The starting design is a 121-residue nanobody, modelled against a redoxin domain-containing protein from Sphingobacterium, where it sits across a patch of helices and neighbouring loops. All structures here are computer models, and the effects on binding are predicted from them rather than measured.

Target sequence: MLQKKSFLFAIILFFAVKLHAQVPDSIPPFHKFKDYEHGATFSRDSLNKDHKQVFILYDAGCGHCQELGYEFSKAIPELDSLVDYYFIAMQEKPLVEGYINMFAKDLKNYSNVKFLHDPEGEFILNFHPKNFPATYIYDRKTFKLLFQVDGESKVVKMLPFLKKQKQ

Starting nanobody: QVQLVESGGGMVQPGGSLRLSCAASGFTVRDAYMSWVRRAPGKGPEWVSVIFANSDTASYADSVEGRFTISRDNAKNTLYLQMNSLKPEDTALYYCARQLSPDIGDPRYYWGQGTQVTVSS

Modelled complex:
């Protein structure tokens, strides 16, 4: 069922997707993320459907990313524990350890925060971010998109989705 | 034409203090993430401190926290590093740095030429 023009359309679609890429409405597939601590594979099937899912693509040397990690580090004691946070980088472990130690050290104390290595760039290919850092918040159960922003260094815009609901 | 010029390095005994300066031109220091990076002999670069854009908030490497203070004077467009309780392991070439772009695929920095700090008896 593969069309001969599929290859050419795939190349054209790839450029169009790169230029006009849409933010995915649902968590797209990913299969090859690895936990920095143990090297264990982490895939879409690893997600806890009872929690909201937050994905943060960052670069350890990016100032906006450094500030966002710091902001999450300070905010997380006041955030809802029924949210999972995935900090995703394509960089090797020593750079990520430097980032955590300098900007986001307290996040390591939270079992709902994971630092994941994306060595093959699946996040860029499937989530279509434009700038570092890129933040995606997906709802529990449905995994439907609630909020997305690129280049944002502060948590304040995200708080309506991450704070505990009173009552 | 962005330019960063570091100064204030020198020789000092252990326990001493130095204040590094970084005069910036071609951009507004207040609007940028500004950092100090050091390179010890035979070692790769190490982040020392960052002060966040449009903020007084700063972060420090564990090895310098409590001893070093990053600051800026926005009127002089100048970044500072106050270094107290200096140790021999602080000996390094110190660079002032500014990140140019958060764009995916092209995150670059401007670096000065560095100023040498030597801590020895």
């Amino acid at each position: 069922m593969l069309q001969k023009k599929s290859f050419l359309f795939a190349i054209i679609l790839f450029f169009a997707v790169k230029l006009h890429a849409q933010v995915p409405d649902s968590i797209p597939p990913f299969h090859k993320f690895k936990d920095y601590e143990h090297g264990a594979t982490f895939s879409r099937d690893s997600l806890n459907k009872d929690h909201k899912q937050v994905f943060i693509l960052y670069d350890a040397g990016c100032g906006h990313c450094q500030e966002l990690g710091y902001e999450f580090s300070k905010a997380i004691p006041e955030l809802d524990s029924l949210v999972d946070y995935y900090f995703i980088a394509m960089q090797e472990k020593p750079l990520v350890e430097g980032y955590i130690n300098m900007f986001a050290k307290d996040l390591k104390n939270y079992s709902n925060v994971k630092f994941l290595h994306d060595p093959e760039g699946e996040f860029i290919l499937n989530f279509h971010p434009k700038n570092f850092p890129a933040t995606y918040i997906y709802d529990r159960k449905t995994f439907k998109l609630l909020f997305q922003v690129d280049g944002e260094s502060k948590v304040v815009k995200m708080l309506p989705f991450l704070k505990k609901q009173k009552q | 034409q962005v330019q960063l010029v570091e100064s204030g390095g020198g020789m000092v005994q252990p326990g001493g203090s130095l204040r590094l300066s970084c005069a910036a031109s071609g951009f507004t220091v207040r609007d940028a993430y500004m950092s100090w990076v050091r390179r010890a002999p035979g070692k790769g670069p190490e982040w020392v401190s960052v002060i966040f854009a449009n903020s007084d908030t700063a972060s420090y490497a564990d090895s310098v926290e409590g001893r070093f203070t990053i600051s800026r004077d926005n009127a002089k467009n100048t970044l500072y590093l106050q270094m107290n309780s200096l140790k021999p392991e602080d000996t390094a070439l110190y660079y002032c740095a500014r990140q140019l772009s958060p764009d995916i695929g092209d995150p670059r920095y401007y670096w000065g030429q560095g100023t040498q700090v030597t801590v020895s008896s």

Residues are numbered sequentially along each chain, without an antibody numbering scheme. Tyr33 of CDR1 lies against target Gly63, His64 and Glu67 and hydrogen-bonds to Glu67 and Ser153. In CDR2, Phe52 meets target Gln66, Glu67, Tyr70 and Phe103, while binder Val50, Thr57 and Ser59 add packing on the same helical surface. Framework Trp47 touches target Gly61 and Met102, and framework Asp62 forms a salt bridge with target Lys105.

In CDR3, Gln99 and Tyr109 hydrogen-bond to the target backbone at Gly63 and Gly61, respectively. Binder Pro102 pairs its backbone with that of target Phe132, and binder Ile104 rests on target Ile124 and the loop from Pro129 to Phe132. Each step below makes one mutation in the parent sequence, meaning the best design up to that point.

Step 1 puts serine in place of Pro102 in CDR3, and the nanobody is predicted to bind more tightly. The proline's packing against target Cys62 disappears, but the backbone hydrogen bond to target Phe132 remains. Serine allows more backbone conformations than proline, so it may let the loop make that bond with less strain. Ser102 joins the parent sequence.

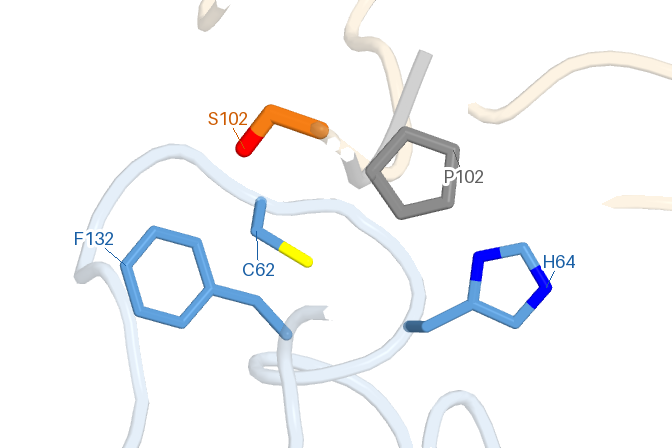
Serine (orange) in place of binder Pro102 (gray), with target Cys62, His64 and Phe132 in blue. The close-ups each come from a single predicted structure, whose polar contacts are dashed; the text follows the consensus of the predictions, so the two can differ.

In step 2, leucine in place of Phe52 in CDR2 brings a large predicted loss. The phenyl ring lies against target Glu67, Tyr70 and Phe103, whereas the leucine variant cannot be placed reliably on the target. Leucine is hydrophobic too, but it lacks the flat face that probably suits these two aromatic neighbours. Phe52 stays.

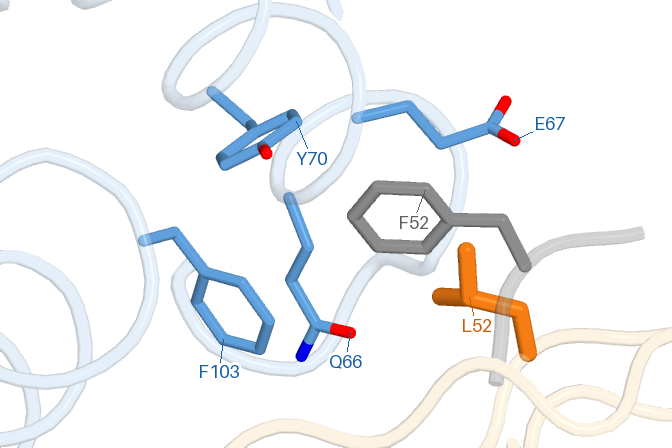
Leucine in place of binder Phe52, with target Gln66, Glu67, Tyr70 and Phe103.

Step 3 has isoleucine in place of Val50 in CDR2, and predicted affinity falls. Isoleucine keeps valine's contact with target Phe103 and also reaches target Gln66. Elsewhere, binder Gln99 gains packing on target Cys62 but loses a hydrogen bond to Gln66, and binder Trp47 loses contact with target Gly98. The extra carbon seems to disturb its surroundings, and valine is retained.

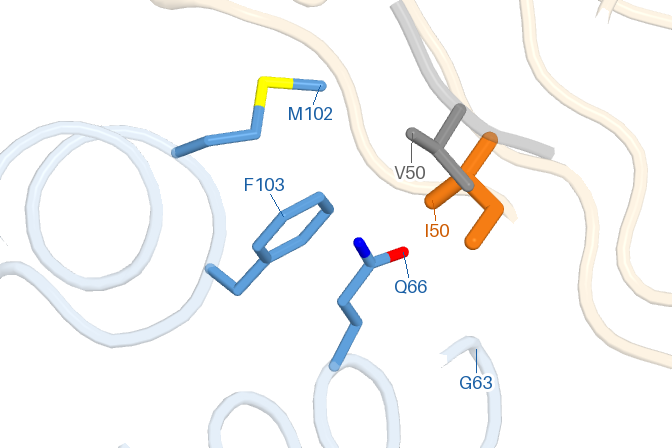
Isoleucine in place of binder Val50, with target Gly63, Gln66, Met102 and Phe103.

With asparagine in place of Tyr33 in CDR1, the step 4 variant is predicted to bind far more weakly. Tyrosine covers target Gly63, His64 and Glu67 while hydrogen-bonding to Glu67; with asparagine, no dependable complex emerges. Asparagine can form hydrogen bonds but is probably too short to do both jobs, and it is set aside.

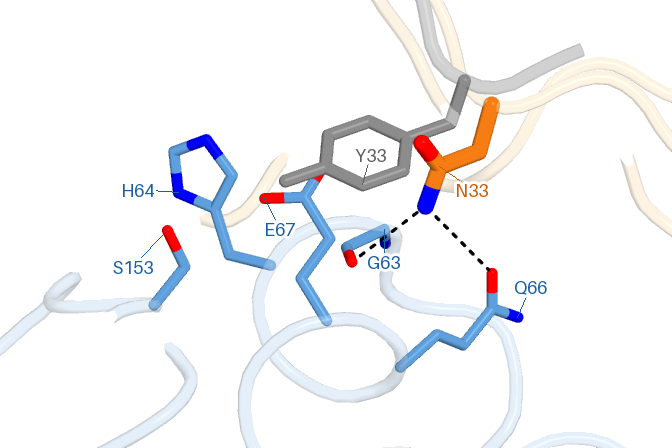
Asparagine in place of binder Tyr33, with target Gly63, His64, Gln66, Glu67 and Ser153.

Step 5 tries arginine in place of binder Tyr33, and predicted affinity falls sharply. Arginine could in principle pair with target Glu67, yet the modelling finds no convincing bound arrangement. Taken with the asparagine result, this suggests that polar groups alone cannot replace the ring's packing. The parent sequence keeps Tyr33.

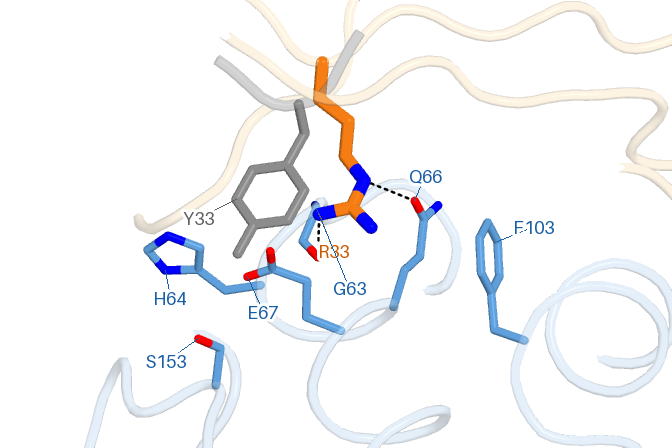
Arginine in place of binder Tyr33, with target Gly63, His64, Gln66, Glu67, Phe103 and Ser153.

Methionine in place of binder Phe52, in step 6, gives a large predicted loss and is not kept. The ring's contacts with target Glu67, Tyr70 and Phe103 give way to an uncertain placement of the whole nanobody. A flexible chain may be a poor substitute for a rigid ring here, even at similar bulk.

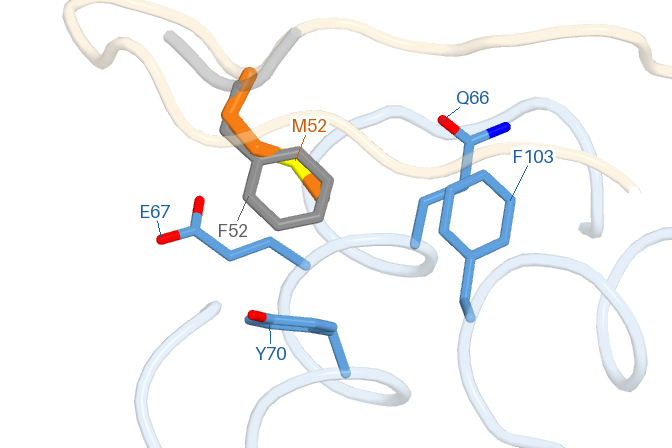
Methionine in place of binder Phe52, with target Gln66, Glu67, Tyr70 and Phe103.

Step 7 puts isoleucine in place of binder Phe52, and the variant is predicted to bind much more weakly. No trustworthy model shows what becomes of the contacts with target Glu67, Tyr70 and Phe103. Isoleucine branches close to the backbone and probably cannot span that surface as the ring does. The parent sequence is unchanged.

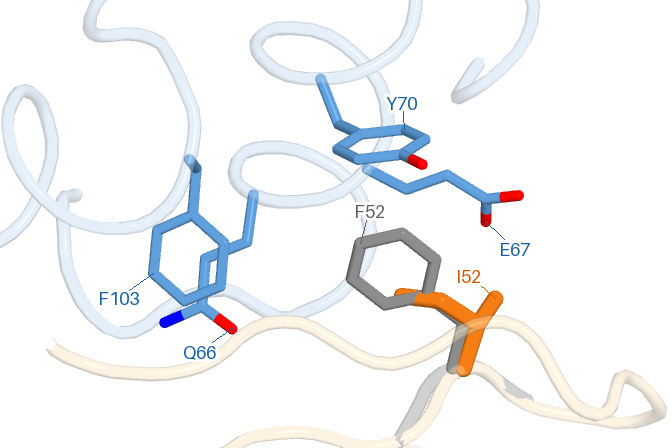
Isoleucine in place of binder Phe52, with the variant superimposed on the earlier design's pose beside target Gln66, Glu67, Tyr70 and Phe103.

In step 8, with proline in place of Tyr109 in CDR3, predicted affinity rises. In the parent sequence the tyrosine only grazes target Gly61, and proline makes no consistent contact with the target, so the contacts do not explain the gain. Proline may help hold the loop in a useful shape. Pro109 is carried forward alongside Ser102.

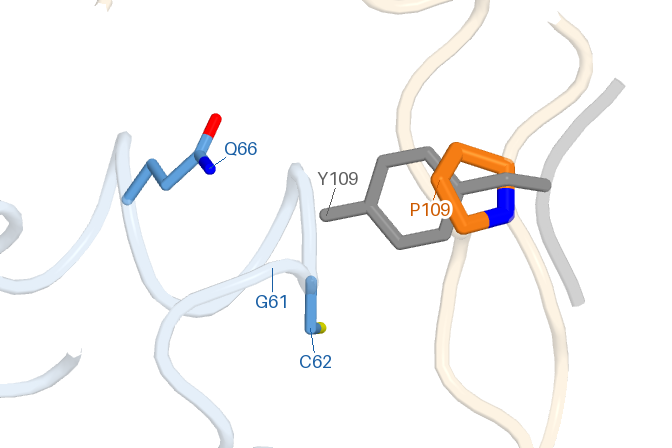
Proline in place of binder Tyr109, with target Gly61, Cys62 and Gln66.

Step 9, asparagine in place of binder Phe52, produces a steep predicted loss. Phenylalanine rests on target Glu67 and Tyr70, whereas asparagine meets target Met102, with the nanobody sitting differently. A small polar side chain apparently cannot maintain the original placement, and the mutation is dropped.

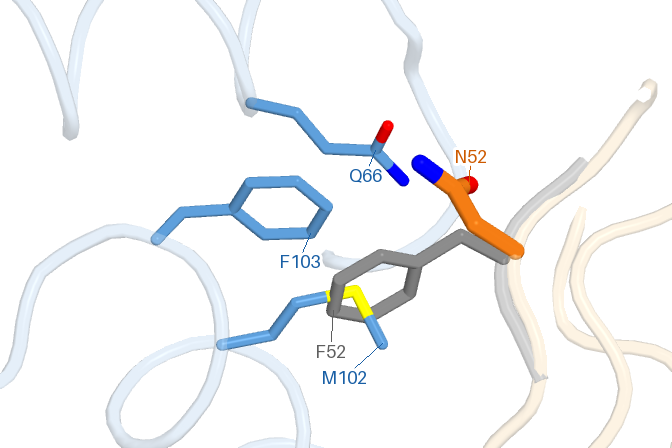
Asparagine in place of binder Phe52, with the old binder superimposed on the new pose beside target Gln66, Met102 and Phe103.

Step 10 introduces tyrosine in place of Gln99 in CDR3, and predicted affinity falls a long way. Glutamine only brushes target Gly61, Gly63 and Gln66, yet the tyrosine variant has no well-defined position on the target. Light contact need not mean spare room, and the ring may crowd this close approach to the target backbone. Gln99 remains.

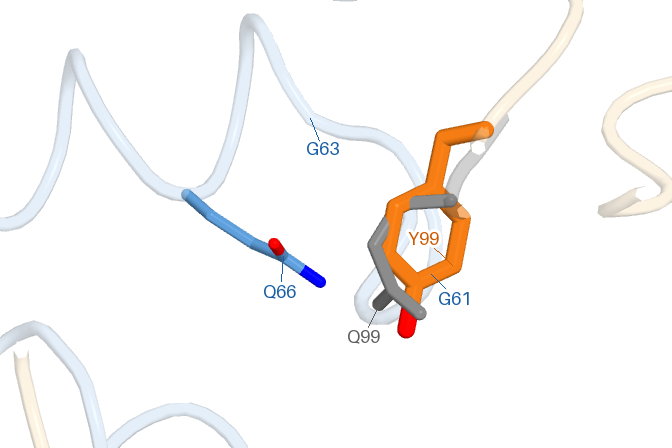
Tyrosine in place of binder Gln99, with target Gly61, Gly63 and Gln66.

With tyrosine in place of binder Phe52 in step 11, the nanobody is predicted to bind far more weakly. Only a hydroxyl is added to the ring that meets target Glu67 and Tyr70, but the modelled complex becomes unreliable. An aromatic ring alone is evidently insufficient, perhaps because the hydroxyl lacks space or a hydrogen-bonding partner. Phenylalanine is retained.

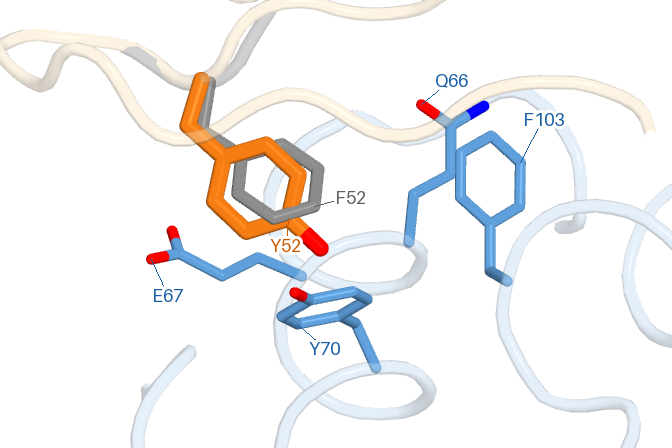
Tyrosine in place of binder Phe52, with the variant superimposed on the earlier design's pose beside target Gln66, Glu67, Tyr70 and Phe103.

Step 12 repeats isoleucine in place of binder Val50, now with Pro109 present, and the predicted loss is large. Valine touches target Phe103, and this time the isoleucine variant finds no clear way to sit. Both results fit a snug site, although the size of the penalty differs between backgrounds. Val50 stays.

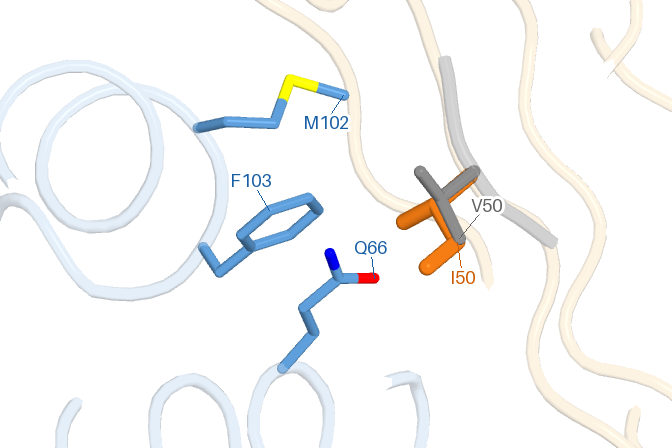
Isoleucine in place of binder Val50, with target Gln66, Met102 and Phe103.

Step 13 puts serine in place of Leu100 in CDR3, and the variant is predicted to bind far more tightly. Leucine lies against target Gly61 and Cys62 while its backbone hydrogen-bonds to the backbones of target Gly61 and Gly63. Serine gives up the packing, keeps those bonds and adds a side-chain hydrogen bond to the Gly61 backbone. Next door, binder Gln99 gains packing against target Gln66.

Glycine leaves its polar backbone accessible, so a small hydroxyl-bearing residue plausibly suits this stretch of the target better than a bulky hydrocarbon. Ser100 enters the parent sequence with Ser102 and Pro109.

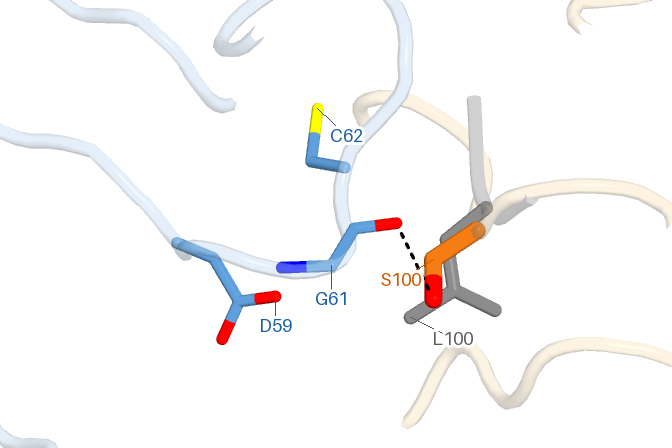
Serine in place of binder Leu100, with target Asp59, Gly61 and Cys62.

Step 14 returns to methionine in place of binder Phe52, and predicted affinity falls sharply. Methionine reaches target Glu67 and Tyr70 but lacks the ring's contacts with target Gln66 and Phe103. This suggests that phenylalanine matters because it spans the whole patch, and the mutation is discarded.

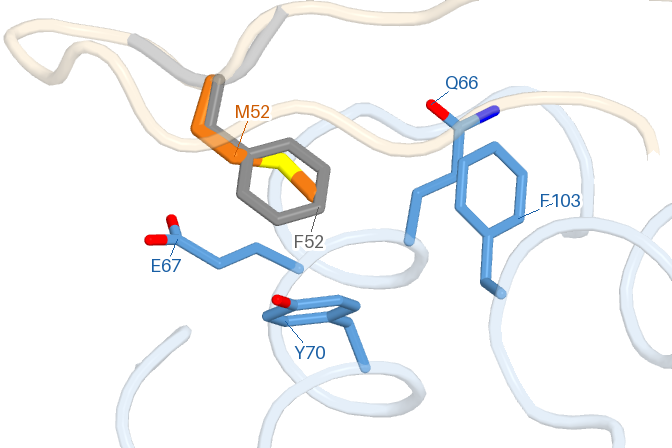
Methionine in place of binder Phe52, with target Gln66, Glu67, Tyr70 and Phe103.

Leucine in place of binder Phe52, repeated in step 15, again gives a large predicted loss. Where the ring engages target Gln66, Glu67, Tyr70 and Phe103, the leucine variant yields no reliable interface. The CDR3 mutations do not appear to compensate for removing the ring, so Phe52 is kept.

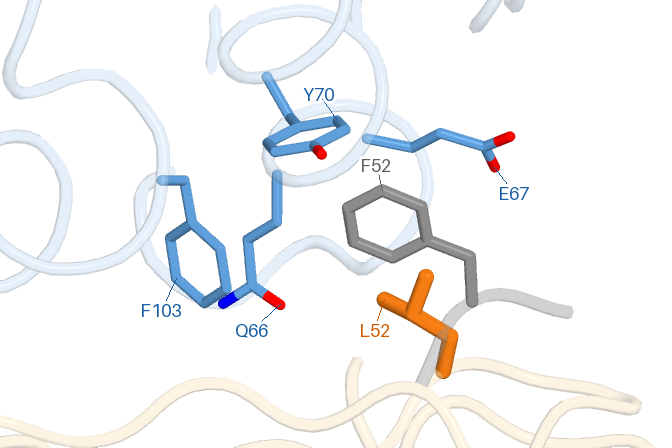
Leucine in place of binder Phe52, with target Gln66, Glu67, Tyr70 and Phe103.

In step 16, with tryptophan in place of Ser101 in CDR3, the nanobody is predicted to bind more weakly. Serine makes only glancing contact with target Cys62, while tryptophan lies against target His64. The new contact does not account for the loss, though so large a ring might strain the loop between its backbone hydrogen bonds. Ser101 is retained.

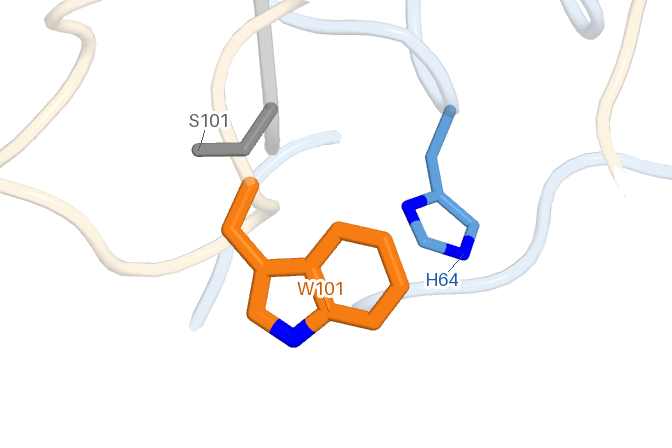
Tryptophan in place of binder Ser101, with target His64.

The best design in the series is that of step 13, with serine in place of Leu100, serine in place of Pro102 and proline in place of Tyr109. Its interface is modelled with confidence, and it is predicted to bind far more tightly than the starting design.

Final nanobody: QVQLVESGGGMVQPGGSLRLSCAASGFTVRDAYMSWVRRAPGKGPEWVSVIFANSDTASYADSVEGRFTISRDNAKNTLYLQMNSLKPEDTALYYCARQSSSDIGDPRPYWGQGTQVTVSS

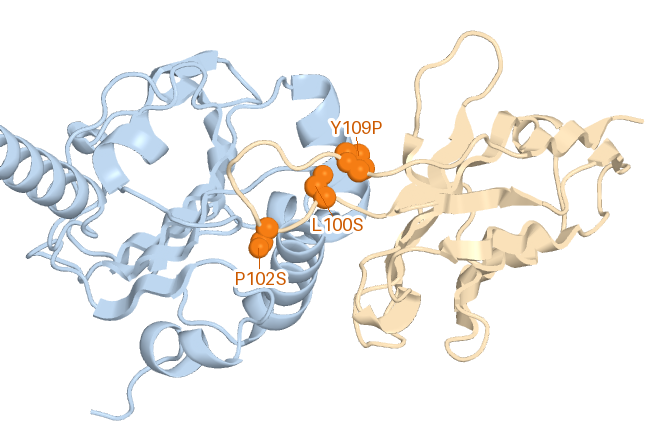
The whole final complex, with the target pale blue, the binder pale orange and the side chains of binder Ser100, Ser102 and Pro109 as orange spheres.

On this target's helices, the predictions favor two particular aromatic residues in the binder. Phe52 spans target Gln66, Glu67, Tyr70 and Phe103, and Tyr33 covers target Gly63 and His64 while hydrogen-bonding to Glu67. Beside them, binder Val50 fits against target Phe103, and binder Gln99 hydrogen-bonds to target Gln66. The final model also has binder Trp47, Thr57 and Ser59 on the helical face, binder Asp62 paired with target Lys105, and binder Ile104 on the target loop from Pro129 to Phe132, although no mutation tests these positions.

In CDR3, the predictions favor small polar residues where the loop meets the target backbone: Ser100 bonding to target Gly61 and Gly63, Ser102 bonding to target Phe132, and Ser101 between them. They also prefer proline to tyrosine at binder position 109, where no steady target contact is needed. They argue against aliphatic, small polar or hydroxylated replacements for binder Phe52, against exchanging binder Tyr33 for asparagine or arginine, and against added bulk at binder positions 50, 99 and 101, even when it makes a new contact.